# Side-chain replacements in a minibinder against Gll1955

The target is the Gll1955 protein from Gloeobacter, or possibly one domain of it.

Target sequence: MNAPPYSLAAKELANAEALQELIISLLVESLEEEQIDPEDIDLRQPLGSYGLSSVQALVLLGKLEKQVGFALSPTVLWNYPTIQALAGWLVEEIEAAAHRQEI

Starting binder, 81 residues: MSRLERLIQRLFRILGKISDPEVRRIFRKLARNMVRAGAAAGDYARFIDMVLDELRMRGIDPEVIRELEELRREFLRLARQ

Folding the sequences together gives this model.
């Protein structure tokens, strides 16, 4: 059984822990000047509380979009403002996309 | 055409005036994503705040900034109805 070439990475990311790690890495990258230890990041703290500018948040969203392979609206950040919430929502969206391909 | 749709068309016209091509590309793409997601008028006002922050930080496009400030007020007015 062969996974579709593009969606293989997405299926590997259909895991809340993997998505949390991805979002953490993007957050640390966005805040490079702050040199934040990834181990100190609280999954339940709002992303905006880490001092991201509006531009940094939108750039992070764009990088996340490229990783998951589907369009992401900025409203997602407002509705799912923590790493935990955003990752949870992404898992559901990735799983939904995978199920459409099986039908 | 609804009032929201008219304001969204105005938003795309104004975003097209951003002088920096990469900034223009990013914000136009995100605006399209918002349309696909069915974003509400208040969401567009919040989005405009992000665009304004970027343009002000870079010190570019003062006329675009003025147009966005006016459009932001229109989206907020619509959101209150």
């Amino acid at each position: 059984m062969n996974a579709p070439p593009y969606s293989l990475a997405a299926k590997e990311l259909a895991n809340a822990e993997a998505l949390q790690e991805l979002i953490i890495s993007l957050l640390v990258e966005s805040l490079e000047e702050e040199q934040i230890d990834p181990e100190d990041i609280d999954l339940r703290q709002p992303l905006g509380s880490y001092g991201l500018s509006s531009v940094q948040a939108l750039v992070l969203l764009g990088k996340l979009e490229k990783q998951v392979g589907f369009a992401l609206s900025p409203t997602v950040l407002w509705n799912y403002p923590t790493i935990q919430a955003l990752a949870g929502w992404l898992v559901e969206e990735i799983e939904a996309a995978a199920h459409r391909q099986e039908i | 055409m609804s009032r929201l749709e008219r304001l969204i068309q105005r938003l795309f016209r104004i975003l097209g005036k951003i002088s920096d091509p990469e900034v223009r590309r990013i914000f136009r793409k995100l605006a399209r994503n918002m349309v696909r997601a069915g974003a509400a008028a208040g969401d567009y006002a919040r989005f405009i705040d992000m665009v304004l922050d970027e343009l002000r930080m870079r010190g570019i496009d003062p006329e675009v900034i003025r147009e966005l400030e006016e459009l932001r007020r229109e989206f907020l007015r619509l959101a209150r109805q």

The site comprises the target's helical residues S54, V55, L58, V59, L61, G62, E65, P74, T75, L77 and W78, along with loop residues S53, A71, L72 and S73. All structures and binding effects here come from computational prediction, not from laboratory measurement.

Each variant is built on and compared with the reference, meaning the best design so far, which is initially the starting binder. Replacements are always in the binder and carry forward only when a variant becomes the reference.

## D43K

Q: Assess whether D43K damages binding to the target.

A: It does; predicted binding suffers. The binder's D43, in helix 3, lies against the target's T75 and W78. Lysine reverses the charge and lengthens the side chain, which may fit poorly there. The variant has no reliable placement on the target, so its contacts are unknown.

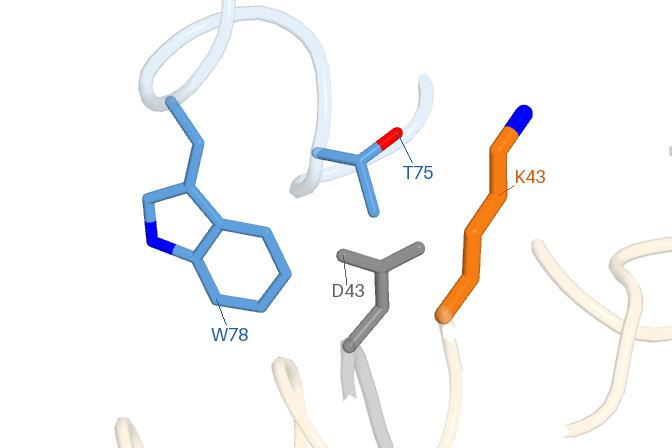
D43K beside the target's T75 and W78, with the old side chain gray, the new one orange and target residues blue. Only one of the repeated predictions is pictured each time, with dashes for its possible hydrogen bonds; some don't hold up in repeat predictions, and the text doesn't count them.

## D43Q

Q: True or false: compared with the reference, D43Q changes binding very little.

A: False; modelled binding deteriorates, and the binder's position is again uncertain. Glutamine is neutral, so positive charge alone cannot explain both results. The target's T75 and W78 may prefer a short, acidic neighbour.

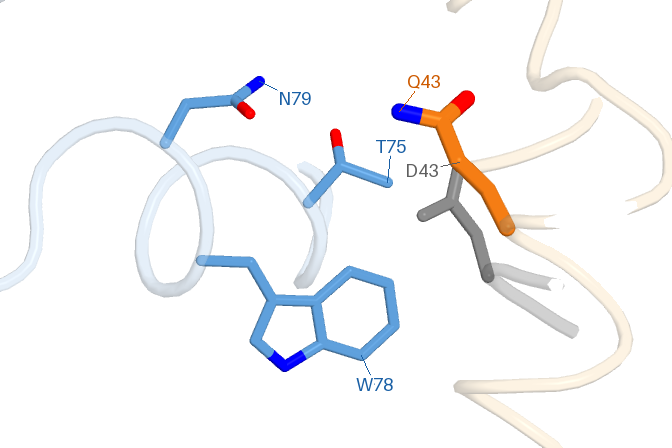
D43Q with the target's T75, W78 and N79.

## D53H

Q: Does D53H do anything to binding at all?

A: Yes, it is predicted to weaken it. The binder's D53, in helix 3, only grazes the target's S54, yet a bulkier, largely neutral histidine leaves no dependable docking arrangement. So marginal a contact does not explain the loss.

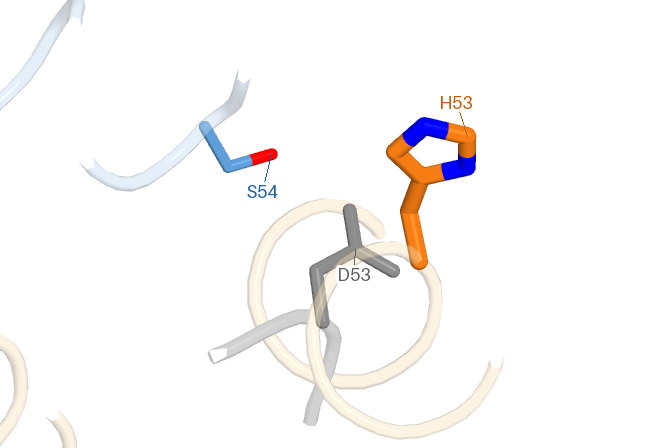
D53H with the target's S54.

## N33D

Q: Rank N33D against the reference: which binds more strongly?

A: The reference is expected to. The binder's N33, in helix 2, hydrogen-bonds to the target's E65 and L72 backbone and rests against L72 and S73. Aspartate has a similar shape but lacks the donor group and brings negative charge near E65, plausibly explaining why the variant finds no settled position.

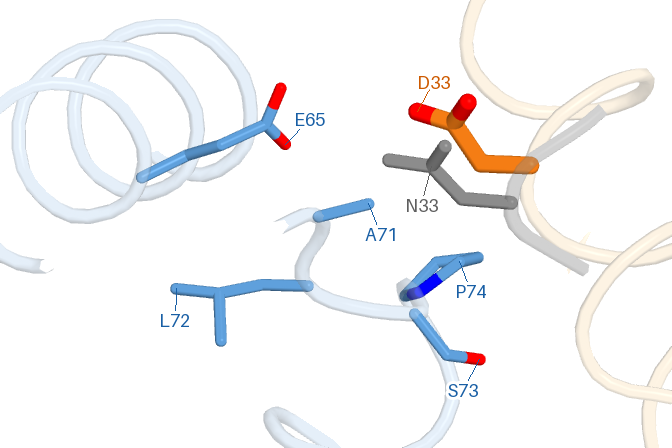
N33D with the target's E65 and A71 through P74.

## R46Q

Q: Is the R46Q variant going to bind worse?

A: Yes, worse, according to the prediction. The binder's R46, in helix 3, leans on the target's W78, and arginine's flat, charged end generally suits an aromatic ring. The shorter, neutral glutamine may offer too little in this design, and the modelled complex becomes uncertain.

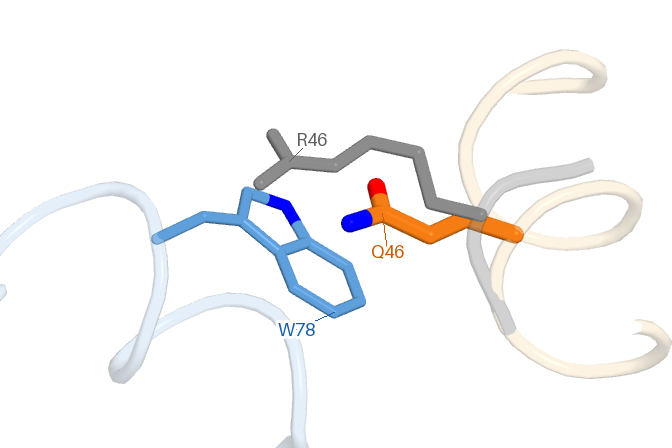
R46Q with the target's W78.

## E54V

Q: Is binding preserved in the E54V variant?

A: No, computed binding is reduced, with no trustworthy arrangement. The binder's E54, in helix 3, touches the target's V55. Valine might seem a natural partner, but it is shorter, less suited to helices and unable to form side-chain hydrogen bonds, any of which could matter.

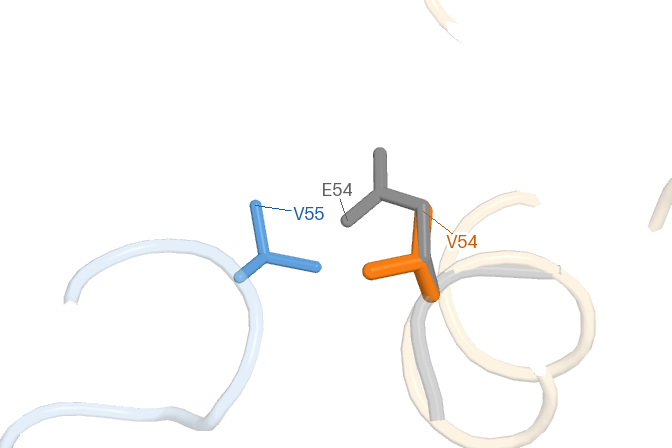
E54V, laid onto the earlier design's pose, with the target's V55.

## A39M

Q: Assess whether A39M damages binding.

A: It does; binding suffers in the model. The binder's A39, in the loop between helices 2 and 3, just brushes the target's T75. Methionine adds reach, but the variant cannot be placed with confidence. A greasy side chain may be a poor match for the hydroxyl groups nearby.

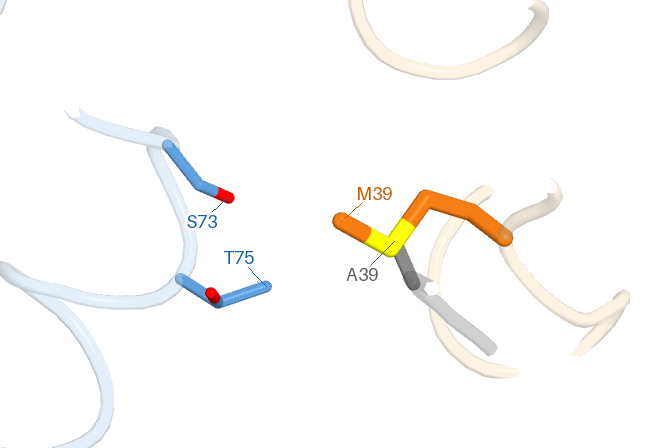
A39M with the target's S73 and T75.

## A39E/M50A/D53E

Q: True or false: A39E/M50A/D53E changes binding very little.

A: False; predicted binding deteriorates and the fit is unresolved. The binder's A39 and D53 make only glancing contacts, whereas its M50, in helix 3, sits against the target's S54, L58 and W78. Removing that hydrophobic bulk is a plausible cause, but the three replacements cannot be separated here.

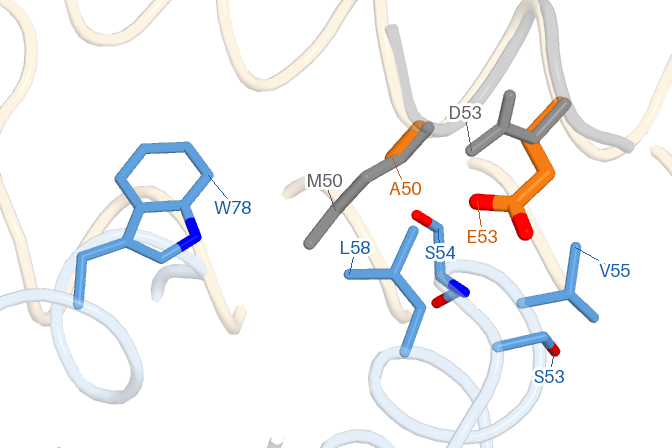
M50A and D53E, laid onto the earlier design's pose, with the target's S53, S54, V55, L58 and W78.

## M50I

Q: Does M50I do anything to binding at all?

A: Yes, it strengthens predicted binding, and this variant becomes the reference. Isoleucine meets the same target residues as methionine, S54, L58 and W78, while the binder's F27 loses contact with the target's L58. A less flexible hydrophobic side chain may help, but the contacts do not explain the gain.

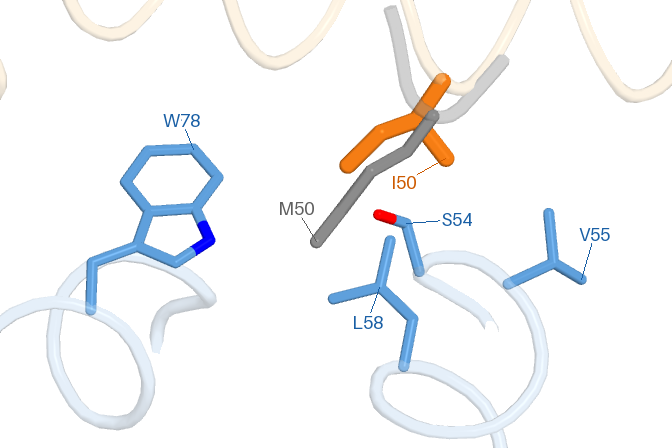
M50I with the target's S54, V55, L58 and W78.

## R46K

Q: Rank R46K against the reference: which binds more strongly?

A: The reference, by a wide predicted margin. Lysine keeps the positive charge but lacks arginine's flat end, and the variant has no credible placement. Charge alone apparently does not reproduce the contact with the target's W78.

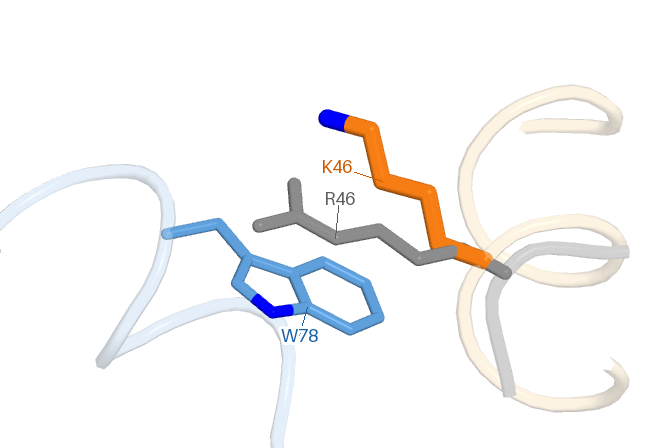
R46K with the target's W78.

## R46A

Q: Is the R46A variant going to bind worse?

A: Yes, far worse in the model. Alanine removes nearly all of the side chain that lay against the target's W78, and docking becomes doubtful. This fits a need to keep that ring covered.

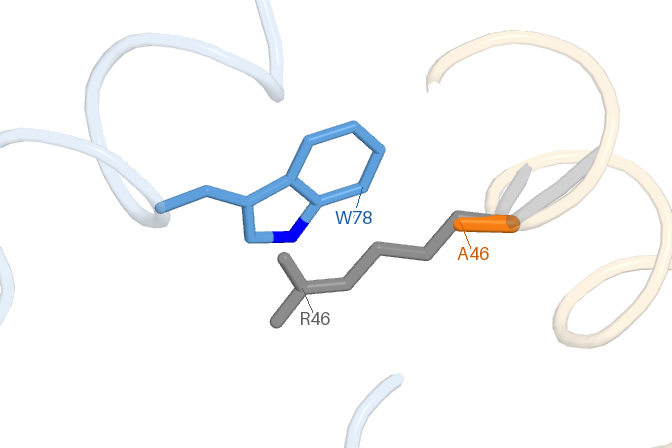
R46A, laid onto the earlier design's pose, with the target's W78.

## A39E

Q: Is binding preserved in the A39E variant?

A: It is predicted to be preserved and improved, so A39E joins M50I in the reference. Where alanine only skimmed the target's T75, glutamate rests against it and hydrogen-bonds to both S73 and T75. Those bonds probably outweigh two lost contacts, binder N33 with target S73 and binder M34 with target W78.

Methionine's side chain could not pair as well with these hydroxyls. The result also suggests that A39E was not the culprit in the earlier triple variant, although the background differs.

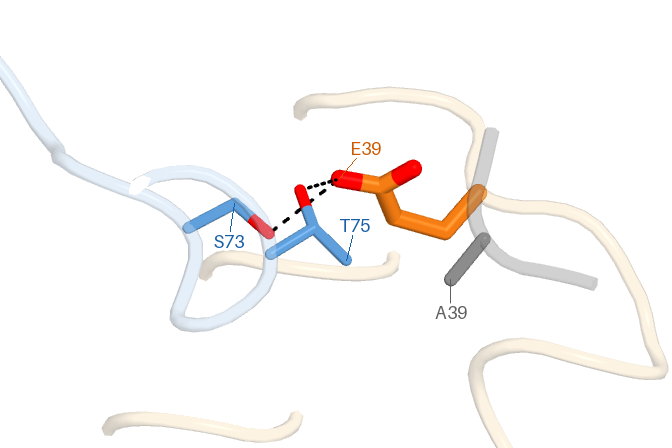
A39E with the target's S73 and T75.

## R36E/A37R/D43S

Q: Assess whether R36E/A37R/D43S damages binding.

A: It does; computed binding suffers severely, leaving no reliable complex. The binder's R36 and A37, in helix 2, lightly touch the target's A71 and S73 respectively, and its D43 meets T75 and W78. The charge reversal, the added bulk or the loss of aspartate could each be responsible.

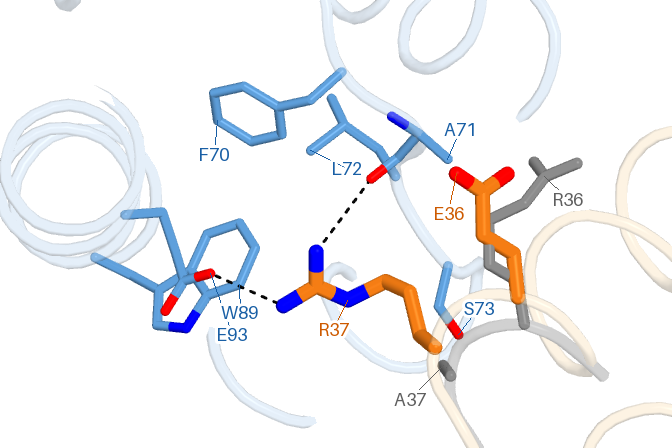
R36E and A37R with the target's F70 through S73, W89 and E93.

## R46E

Q: True or false: R46E changes binding very little.

A: False; modelled binding deteriorates sharply, and the binder's position is unclear. Glutamate puts negative charge by the electron-rich ring of the target's W78 and near the binder's own D43, both potentially unfavorable.

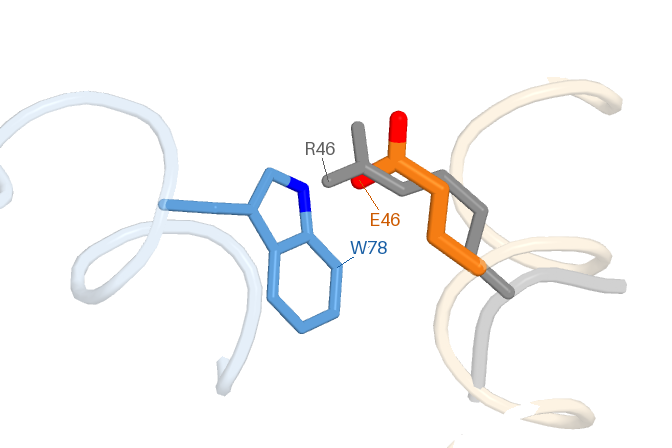
R46E with the target's W78.

## L30F

Q: Does L30F do anything to binding at all?

A: Yes, it greatly strengthens predicted binding and is added to the reference. The binder's L30, in helix 2, contacts the target's L58 and P74. Phenylalanine keeps both and also reaches L61, probably filling this hydrophobic patch more completely.

The interface grows elsewhere too: the binder's I26 and F27 now meet the target's L58, and its D43 hydrogen-bonds to the target's W78.

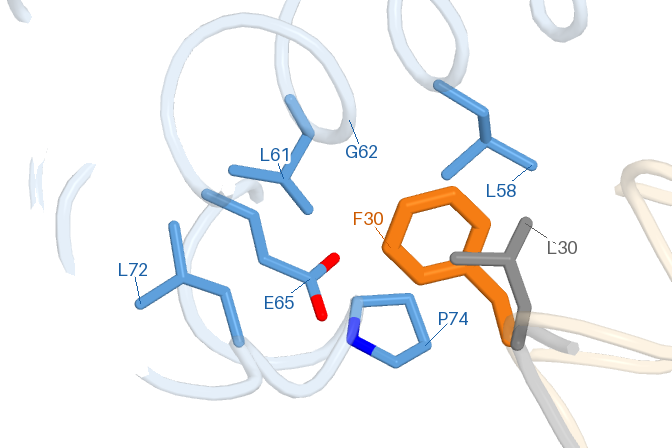
L30F with the target's L58, L61, G62, E65, L72 and P74.

## A40S/R46Q/I50M

Q: Rank A40S/R46Q/I50M against the reference: which binds more strongly?

A: The variant appears stronger in the prediction and becomes the reference. The binder's loop position 40 makes no steady target contact before or after, and Q46 touches the target's W78 as arginine did. The binder's I50 had by now retained only W78, whereas the restored methionine reaches S54, L58, L77 and W78, with a backbone hydrogen bond to S54.

The binder's V23 also gains contact with the target's V55, its F27 meets the target's S54, and its E54 hydrogen-bonds to that serine's backbone. No single replacement can take the credit. Since R46Q alone lost ground and M50I once helped, preferences at these positions seem to depend on their surroundings.

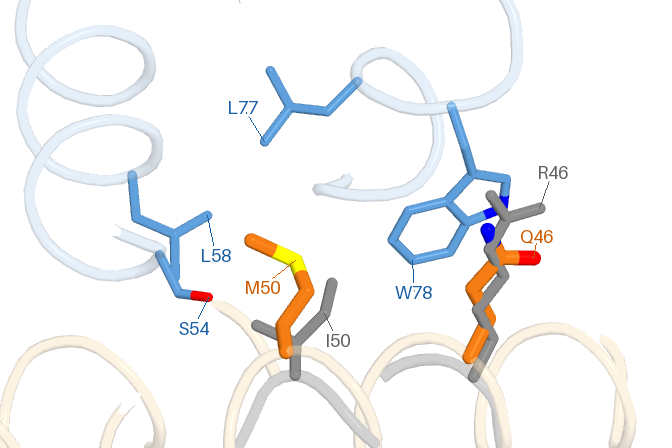
I50M and R46Q with the target's S54, L58, L77 and W78.

## F30R/E39V/E54M

Q: Is the F30R/E39V/E54M variant going to bind worse?

A: Yes, it is expected to bind far worse, and no convincing fit emerges. Arginine brings charge to the target's hydrophobic L58, L61 and P74. Valine gives up the hydrogen bonds to its S73 and T75, and methionine lacks the carboxylate of the binder's E54, which bonds to the target's S53 and the backbone of S54 and V55. Each could hurt, but their shares are unknown.

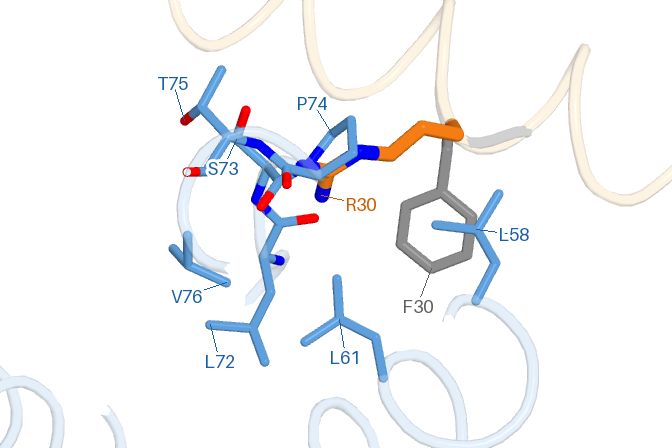
F30R, laid onto the earlier design's pose, with the target's L58, L61 and L72 through V76.

## F27R

Q: Is binding preserved in the F27R variant?

A: No, predicted binding is greatly reduced. The binder's F27, in helix 2, nestles against the target's S54, V55 and L58. Arginine puts a charge on this mostly nonpolar surface, a likely reason the variant cannot be docked reliably.

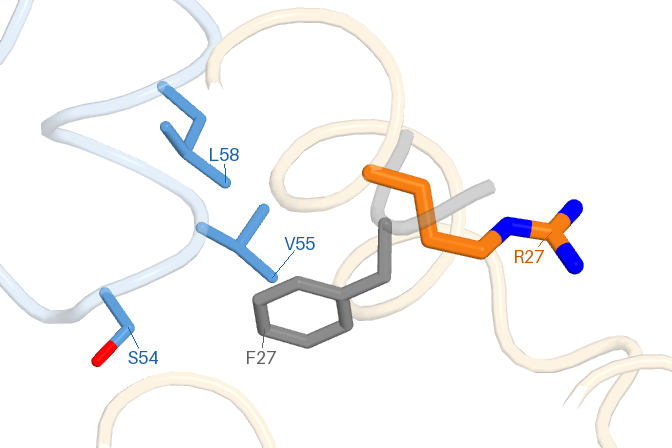
F27R, laid onto the earlier design's pose, with the target's S54, V55 and L58.

## The resulting design

The best design overall carries L30F/A39E/A40S/R46Q, with position 50 back to methionine. It is predicted to bind far better than the starting binder, and its interface is modelled with confidence.

Final binder: MSRLERLIQRLFRILGKISDPEVRRIFRKFARNMVRAGESAGDYAQFIDMVLDELRMRGIDPEVIRELEELRREFLRLARQ

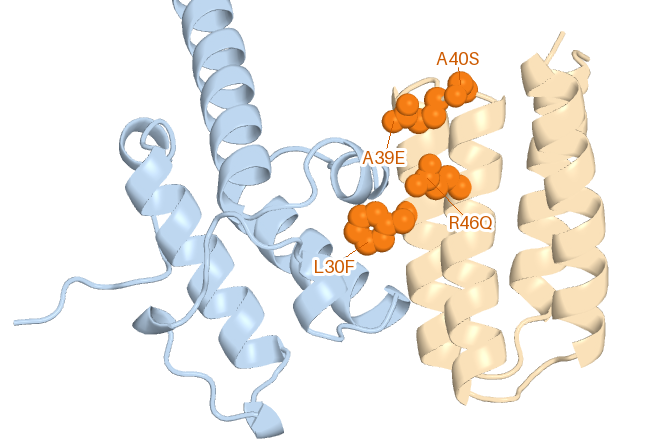
The final complex, with the target pale blue, the binder pale orange and side chains that differ from the start as orange spheres.

## What this target wants from a binder

The predictions favor a hydrophobic centre. Phenylalanines at binder positions 27 and 30 cover the target's V55, L58, L61 and P74, supported by the binder's V23, I26, M34 and F47. Binder position 50 suits a sizeable nonpolar side chain near the target's L58 and W78, with methionine or isoleucine depending on context.

Around that centre, they favor matched polar partners. The binder's K29 forms a salt bridge with the target's E65, and its N33 hydrogen-bonds to E65 and the L72 backbone. The binder's E39 pairs with the target's S73 and T75, its D43 with W78, and its E54 with the S53 to V55 stretch. At binder position 46, arginine beats every single replacement tried, while glutamine serves in the final combination.

The predictions argue against arginine in the hydrophobic centre, aspartate at binder position 33, nonpolar replacements at 39 or 54, and giving up D43. They also disfavor lysine, alanine or glutamate at 46 and histidine at 53.